# Mutating a minibinder against a DUF4845 domain-containing protein

Our target was a DUF4845 domain-containing protein from unclassified Nitrospirota.

Target sequence: MDGIPATRGERGGGRLGSLLLLALFAAGGYTGWAMLQPWLRFWHFRADAEATVRLAQVLGRDTLHQRLLKAAEEAGVLLDHPEEAIHLVYGNGHARVEASWSDAAEFPFGYEYWFDFHFDVEG

Starting minibinder: LFFFFFFFSFMKKLKEEQDKQYDKLIEELKEFKKKLAEEGGGDDEEEEEEIFEEILEKFDNLQKESKAKQLLAMLFFFFFFFFFLPNNL

Computed backbone of the complex, before any changes:
């Protein structure tokens, strides 16, 4: 009979550890992505607002206001009271937009954390 | 350490180029609107409005392109950062 092949399986231990590390990276990545989402919505809306106030030199107040509302909708920002959330000051070919709202990061297991966002842009 | 400097430098350059292009389009719109007001005419008014709206569409397209470029850059740096994290140990 052949001698006992003493090559013990390193298999079970090493691969289980690697899977655990991979799972931890995936969970961390998912959590980071969840916290990133409200920030991306803020960044999108702020970027659109910055571009829109530059148009204050060629567009009227009502058109600027409608463009700001559309920008918020496209960015996915939920405004309960748009008139209170967006403050537009228009005069002499300048516009100043101040916006404040709350957004939530959705964590695993149904947890939510609410952030307050604010920006002030002038054109 | 070099990664953070390159990222900030690249993003700053991107914004500066975008601002330059925005300023050019806004100046064109201002000059065109000024010409419209000065002429006050019933001269090809329909054609002039078409040109004004065309320039506004260019501005909107530039804004969409700018957002896409910035988003792509952020995603690239997130993937790059995650690939280099295991290498640290």
């Amino acid at each position: 009979m052949d001698g006992i092949p003493a090559t013990r399986g390193e298999r079970g231990g090493g691969r289980l550890g690697s899977l655990l590390l991979l799972a931890l990276f995936a969970a961390g990545g998912y959590t980071g992505w969840a916290m990133l989402q409200p920030w991306l919505r803020f960044w999108h809306f702020r970027a659109d607002a910055e571009a829109t106030v530059r148009l204050a030199q060629v567009l009227g107040r009502d058109t600027l206001h409608q463009r700001l509302l559309k920008a918020a909708e496209e960015a996915g920002v939920l405004l309960d009271h748009p008139e209170e959330a967006i403050h537009l000051v228009y005069g002499n070919g300048h516009a100043r937009v101040e916006a404040s709202w709350s957004d939530a990061a959705e964590f695993p297991f149904g947890y939510e954390y609410w952030f307050d966002f604010h920006f002030d842009v002038e054109g | 350490l070099f990664f953070f400097f390159f990222f900030f430098s690249f993003m700053k350059k991107l914004k500066e180029e975008q601002d330059k292009q925005y300023d050019k389009l806004i100046e064109e719109l201002k000059e065109f609107k000024k010409k419209l007001a000065e002429e006050g005419g019933g001269d090809d008014e329909e054609e002039e409005e078409e040109i004004f709206e065309e320039i506004l569409e260019k501005f909107d397209n530039l804004q969409k392109e700018s957002k896409a470029k910035q988003l792509l850059a952020m995603l690239f740096f997130f993937f790059f950062f995650f690939f280099f994290l295991p290498n640290n140990l």

All structures and binding effects here were computed, and it would take experiments to confirm them.

## 1. Lys30 to Arg and Lys33 to Arg

Let's begin in the binder's first helix, with Lys30 to Arg and Lys33 to Arg. Predicted affinity stayed about the same. Like the lysines, Arg30 hydrogen-bonded to target Gln57 and Arg33 to the backbone of target Val58. Position 30 lost its packing against those residues, while binder Lys15 gained a salt bridge to target Glu50. The starting design remained the best so far.

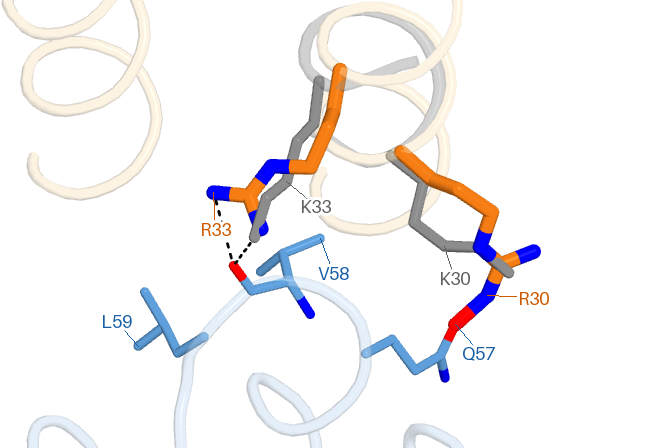
Binder Lys30 to Arg and Lys33 to Arg, with old side chains in gray, new ones in orange, and target Gln57, Val58 and Leu59 in blue. These views use one predicted model apiece and draw its polar contacts as dashes; the description keeps to bonds found in a majority of the models.

## 2. Asp19 to Ile and Gln70 to Leu

Next came a mutation in each binder helix, Asp19 to Ile and Gln70 to Leu. This mutant was a poorer predicted binder and was dropped. Asp19 had formed a salt bridge with target Arg54, and Gln70 had rested against target Trp43. The mutant could not be placed reliably on the target. Losing the charge pair was a plausible cause, although the mutations were not tested separately.

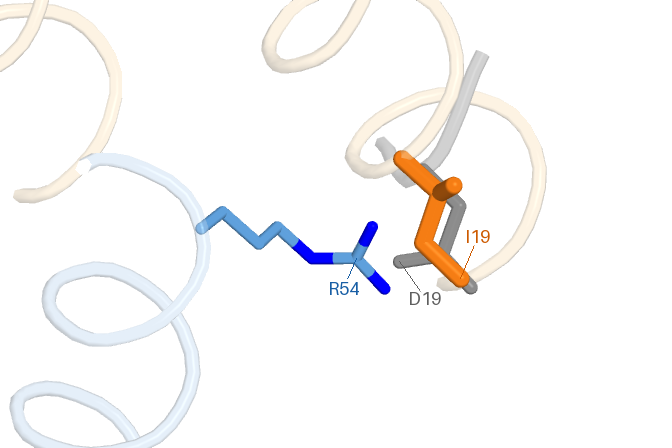
Binder Asp19 to Ile, beside target Arg54.

## 3. Phe6 to Lys

What about Phe6 to Lys, early in the binder's first helix? Predicted affinity hardly moved, and Phe6 stayed. Trading an aromatic ring for a positive charge is drastic chemistry, but neither side chain made lasting contact with the target, which probably explained the indifference.

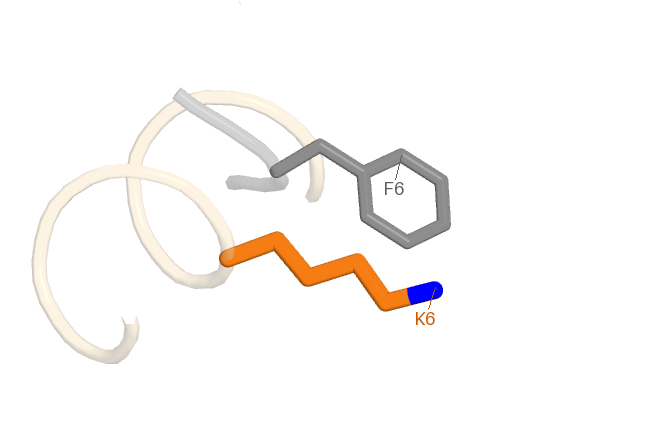
Binder Phe6 to Lys, with no target residue near enough to draw.

## 4. Tyr22 to Met

Farther along that helix, binder Tyr22 was changed to Met, and predicted affinity rose. Tyrosine had packed against target Arg54, whereas the flexible methionine only grazed it. Elsewhere, binder Lys67 lost its packing against target His44, and binder Lys15 gained a salt bridge to target Glu50. We saw that bridge in the first mutant without any benefit, so the contacts did not readily explain the gain. This mutant became the best design so far.

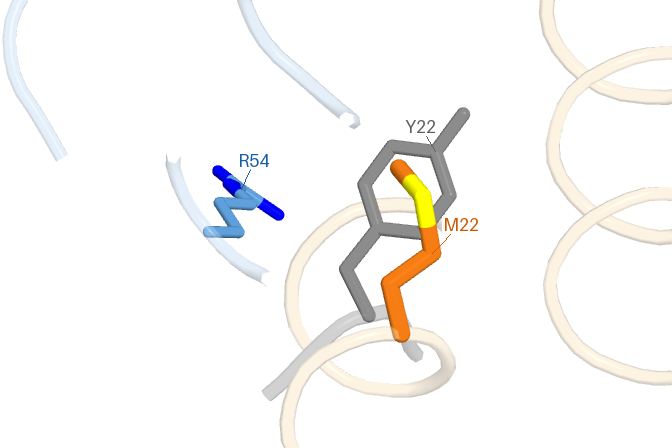
Binder Tyr22 to Met, next to target Arg54.

## 5. Ile26 to Val and Phe59 to Tyr

With Met22 in place, the binder received Ile26 to Val in its first helix and Phe59 to Tyr in its second. The result was superior by the score. Valine, though smaller, still lay against target Arg54. Tyrosine preserved the ring's packing against target Ala51 and Leu55 and added a hydrogen bond to the backbone of Ala51.

That bond offered an attractive explanation, since tyrosine's hydroxyl can anchor a ring that otherwise makes nonpolar contacts. But the mutations arrived together, so neither could take the credit alone. Both were carried forward.

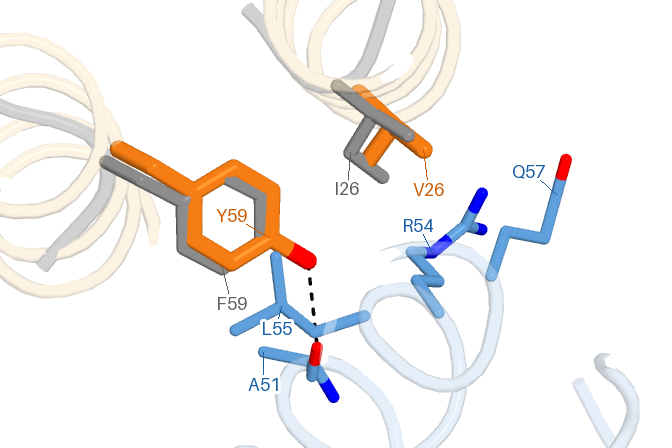
Binder Phe59 to Tyr and Ile26 to Val, with target Ala51, Arg54, Leu55 and Gln57.

## 6. Gln70 to Pro

Now consider Gln70 to Pro, in the binder's second helix. Predicted affinity fell relative to the best design so far. Glutamine had leaned on target Trp43, but proline found no stable contact, and binder Met74 lost touch with that tryptophan too. Proline lacks the backbone amide hydrogen that a helix relies on, so it may have distorted this whole stretch. Gln70 was retained.

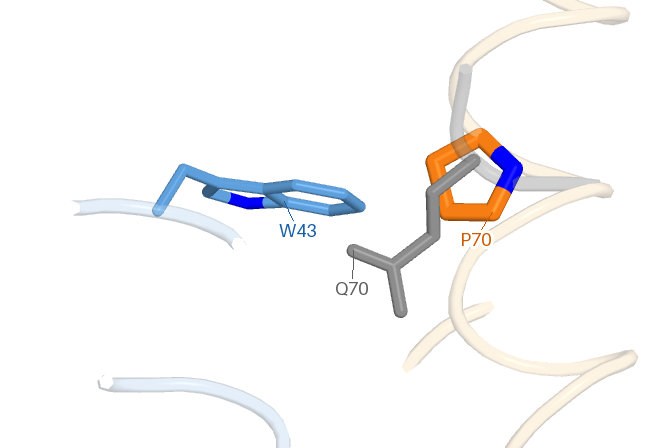
Binder Gln70 to Pro, near target Trp43.

## 7. Gln21 to Glu

Changing Gln21 to Glu in the binder's first helix left predicted affinity essentially unchanged. The mutation added a negative charge with little change in shape, at a position where neither residue engaged the target consistently. It was not carried forward.

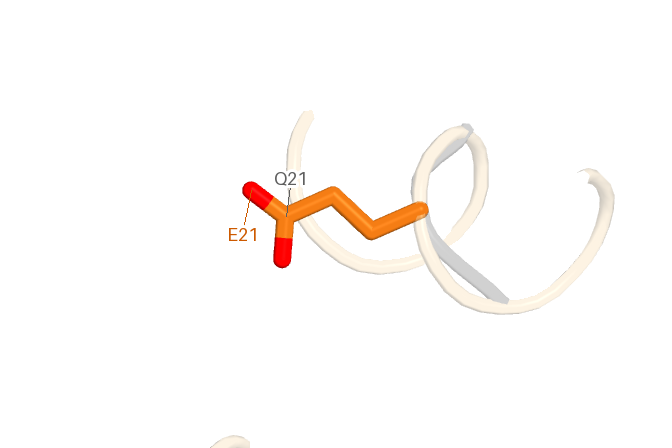
Binder Gln21 to Glu, with no target residue within drawing range.

## 8. Asp19 to Leu and Tyr59 to Met

This mutant combined Asp19 to Leu with Tyr59 to Met, one in each binder helix. Its predicted affinity was far lower, and it was discarded. Leucine could not reproduce the aspartate's salt bridge to target Arg54. Methionine had neither the ring that had covered target Ala51 and Leu55 nor a hydroxyl for the Ala51 backbone. Either loss could have mattered, but that remained an inference, because no trustworthy bound arrangement emerged.

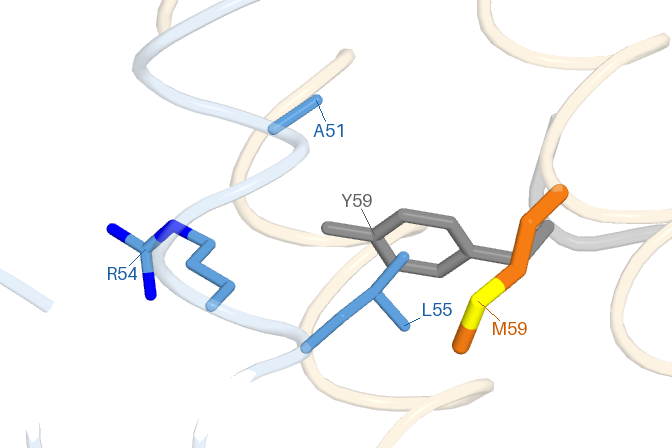
Binder Tyr59 to Met, with target Ala51, Arg54 and Leu55.

## 9. Asp23 to Gln and Tyr59 to Leu

The binder mutations Asp23 to Gln and Tyr59 to Leu together gave a far poorer predicted binder, again without a dependable model of the complex. In the best design so far, Asp23 on the first helix also formed a salt bridge with target Arg54, which neutral glutamine could not do. Leucine kept position 59 hydrophobic but gave up the ring and hydroxyl. As in the previous mutant, an acid and the tyrosine vanished together, so we could not divide the blame. Neither mutation was kept.

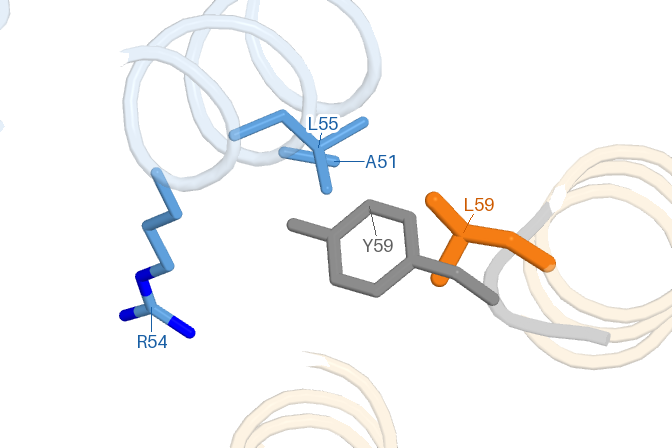
Binder Tyr59 to Leu, beside target Ala51, Arg54 and Leu55.

## 10. Glu57 to Gln

On the binder's second helix, Glu57 to Gln came out about level by the score and was not adopted. Neither side chain had a persistent partner on the target. Removing a negative charge apparently cost little when that charge was not part of the interface.

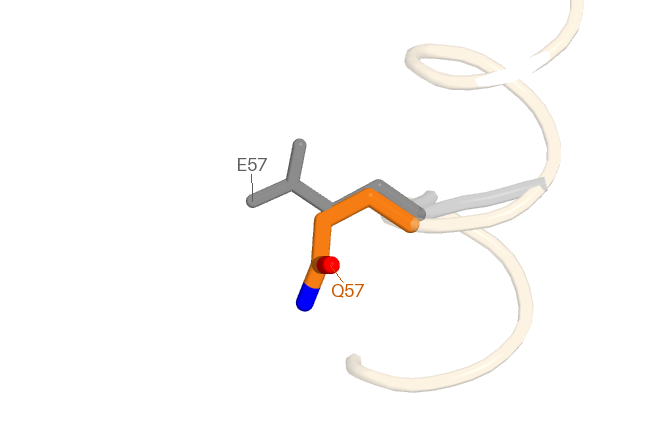
Binder Glu57 to Gln, with no target residue close enough to show.

## 11. Lys30 to Glu

What happened when a charge was reversed, with Lys30 to Glu in the binder's first helix? Predicted affinity held roughly steady. Glutamate lost the hydrogen bond to target Gln57 but still nestled against Gln57 and Val58 in the target's loop. This suggested that neither the bond nor the positive charge was essential there. The best design so far kept Lys30.

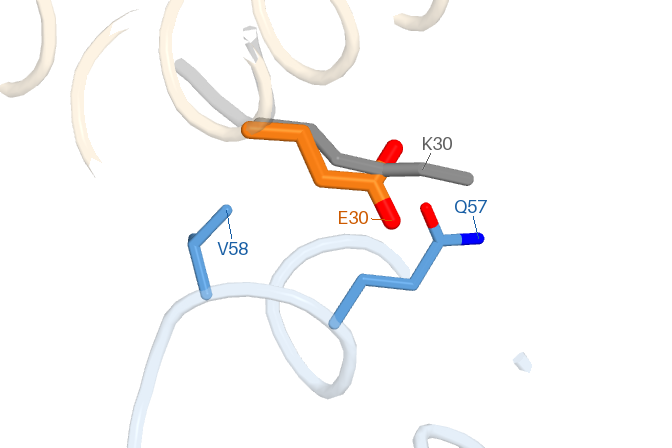
Binder Lys30 to Glu, alongside target Gln57 and Val58.

## 12. Lys33 to Ile and Gln70 to Ser

Here the binder carried Lys33 to Ile in the first helix and Gln70 to Ser in the second. It was a comparable predicted binder, and neither mutation went forward. Isoleucine exchanged the lysine's hydrogen bond to the backbone of target Val58 for nonpolar contact with that residue, perhaps an even trade. Serine, like glutamine, touched target Trp43. That fitted the idea that proline's earlier trouble at position 70 came from its effect on the helix.

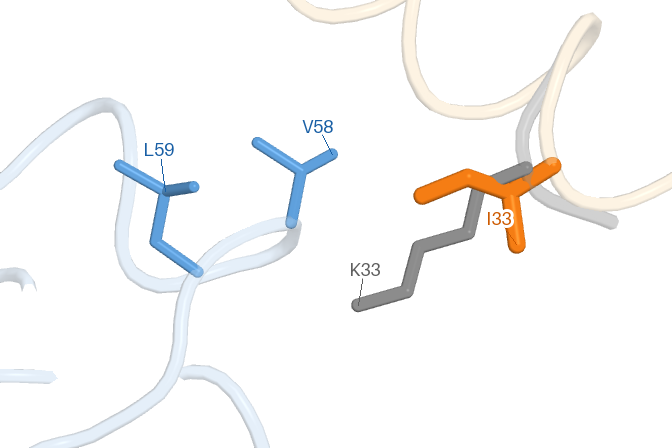
Binder Lys33 to Ile, near target Val58 and Leu59.

## 13. Asp19 to Trp and Leu29 to Trp

With Asp19 to Trp and Leu29 to Trp in the binder's first helix, the mutant was inferior by the score and was set aside. Trp19 spread across target Glu50, Ala51 and Arg54, but the salt bridge to Arg54 was gone. Trp29 contacted target Val58, as leucine had.

Notice the neighbors, too. Binder Val26 lost its packing against target Arg54, and binder Lys33 lost its hydrogen bond to target Val58. The bulky rings may have disturbed the seating of the helix. Binder Lys15 no longer sat near the like charge of target Arg54, but any relief was apparently insufficient.

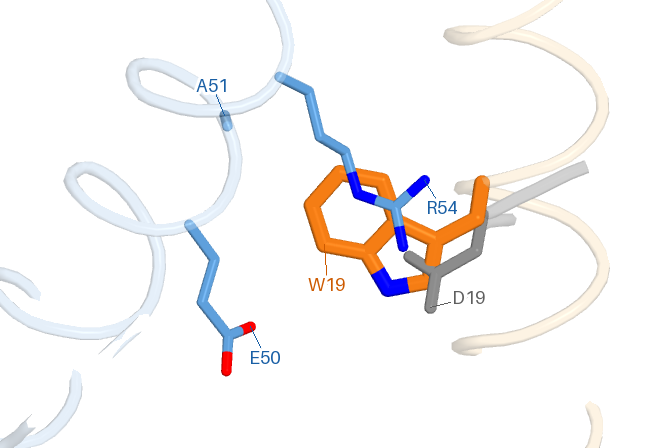
Binder Asp19 to Trp, with target Glu50, Ala51 and Arg54.

## 14. Val26 to Asp

Then came Val26 to Asp, alone, in the binder's first helix. Predicted affinity fell sharply. Valine had packed against target Arg54, and you might have expected an acid to pair well with that arginine. Yet the mutant had no convincing placement on the target. Arginine also has a hydrocarbon stem, which could explain why isoleucine and valine both suited this position. Aspartate is costly to shield from water and is also a weak helix former. Val26 stayed.

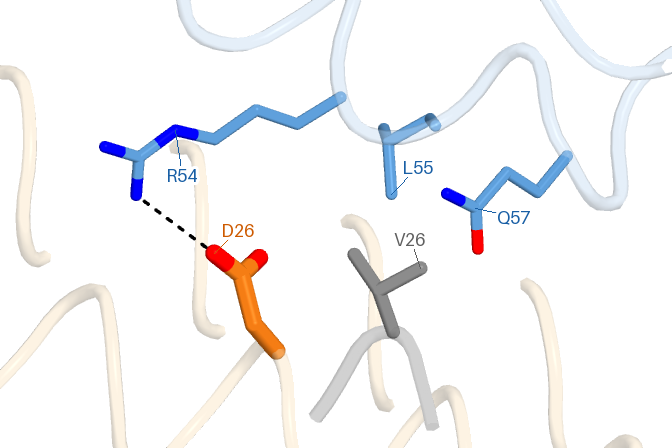
Binder Val26 to Asp, among target Arg54, Leu55 and Gln57.

## 15. Met22 to Phe

Met22 to Phe, in the same binder helix, made no appreciable difference to predicted affinity. By this stage methionine rested on target Ala51. Phenylalanine lay against target Arg54, as the original tyrosine had, and binder Lys33 gained packing against target Val58. Since a ring was tolerated, the earlier gain from replacing tyrosine was hard to attribute simply to removing one. Met22 was retained.

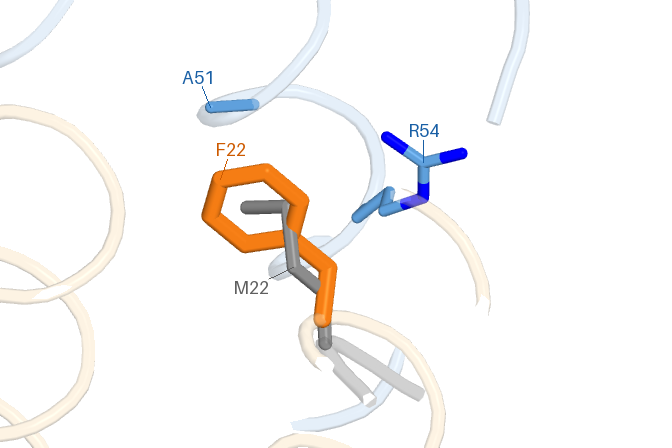
Binder Met22 to Phe, with target Ala51 and Arg54.

## 16. Leu1 to Asp and Gln63 to Asn

This mutant paired Leu1 to Asp, in the binder's terminal loop, with Gln63 to Asn, in its second helix. Predicted affinity was far higher than for the best design so far, and both mutations were kept. Position 1 had no lasting target contact before or after. Asn63 preserved the hydrogen bond to target Asp48 and the packing against target Ala51, while giving up glutamine's bond to the backbone of target Ala47. Meanwhile, binder Lys67 gained a hydrogen bond to target His44.

The shorter amide may have let the helix settle more favorably, although without separate mutants we could not exclude a contribution from Asp1.

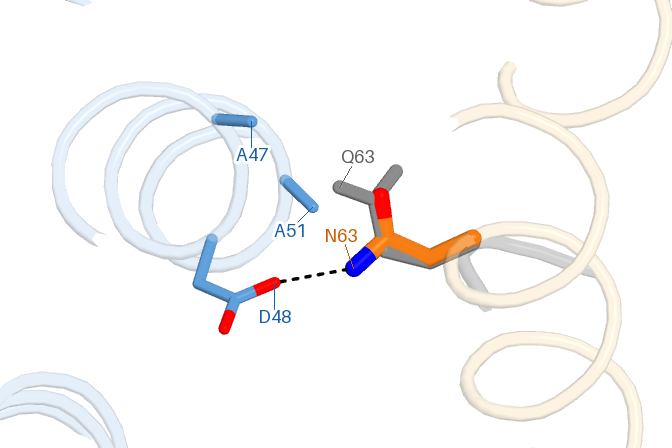
Binder Gln63 to Asn, beside target Ala47, Asp48 and Ala51.

## What the predictions favored

That mutant was the best design overall, and a far better predicted binder than the start, with a confidently modelled interface. It carried Leu1 to Asp, Tyr22 to Met, Ile26 to Val, Phe59 to Tyr and Gln63 to Asn.

Final sequence: DFFFFFFFSFMKKLKEEQDKQMDKLVEELKEFKKKLAEEGGGDDEEEEEEIFEEILEKYDNLNKESKAKQLLAMLFFFFFFFFFLPNNL

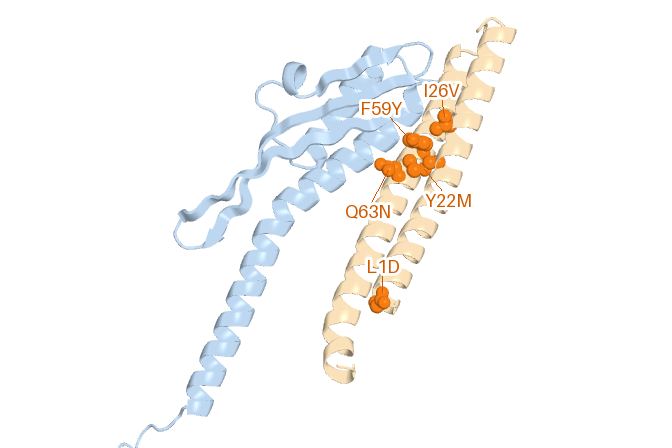
The whole final complex, with the target in pale blue, the binder in pale orange, and side chains that differ from the start as orange spheres.

So what did this target want? Around its Arg54, the predictions favored acids at binder positions 19 and 23 and a nonpolar side chain at 26, with methionine or phenylalanine at 22. Against target Ala51 and Leu55, they favored designs with binder Tyr59, which offered both a ring and a hydrogen bond. At target Asp48, the best design presented a short amide and a positive charge, binder Asn63 and Lys67. The evidence for binder positions 19, 23, 59 and 63 came only from paired mutations.

Farther along the second helix, binder Gln70, Leu71 and Met74 covered target Trp43. Binder Phe52 and Leu56 met target Leu59 and Leu55, respectively, and binder Asp60 paired with target Arg67, though these three positions were never varied. Binder positions 30 and 33, facing the target's loop, accepted quite different side chains, and single mutations away from the interface changed little.

The predictions argued against proline at binder position 70, aspartate at 26, and combinations that removed an acid facing target Arg54, above all when the binder's Tyr59 went with it.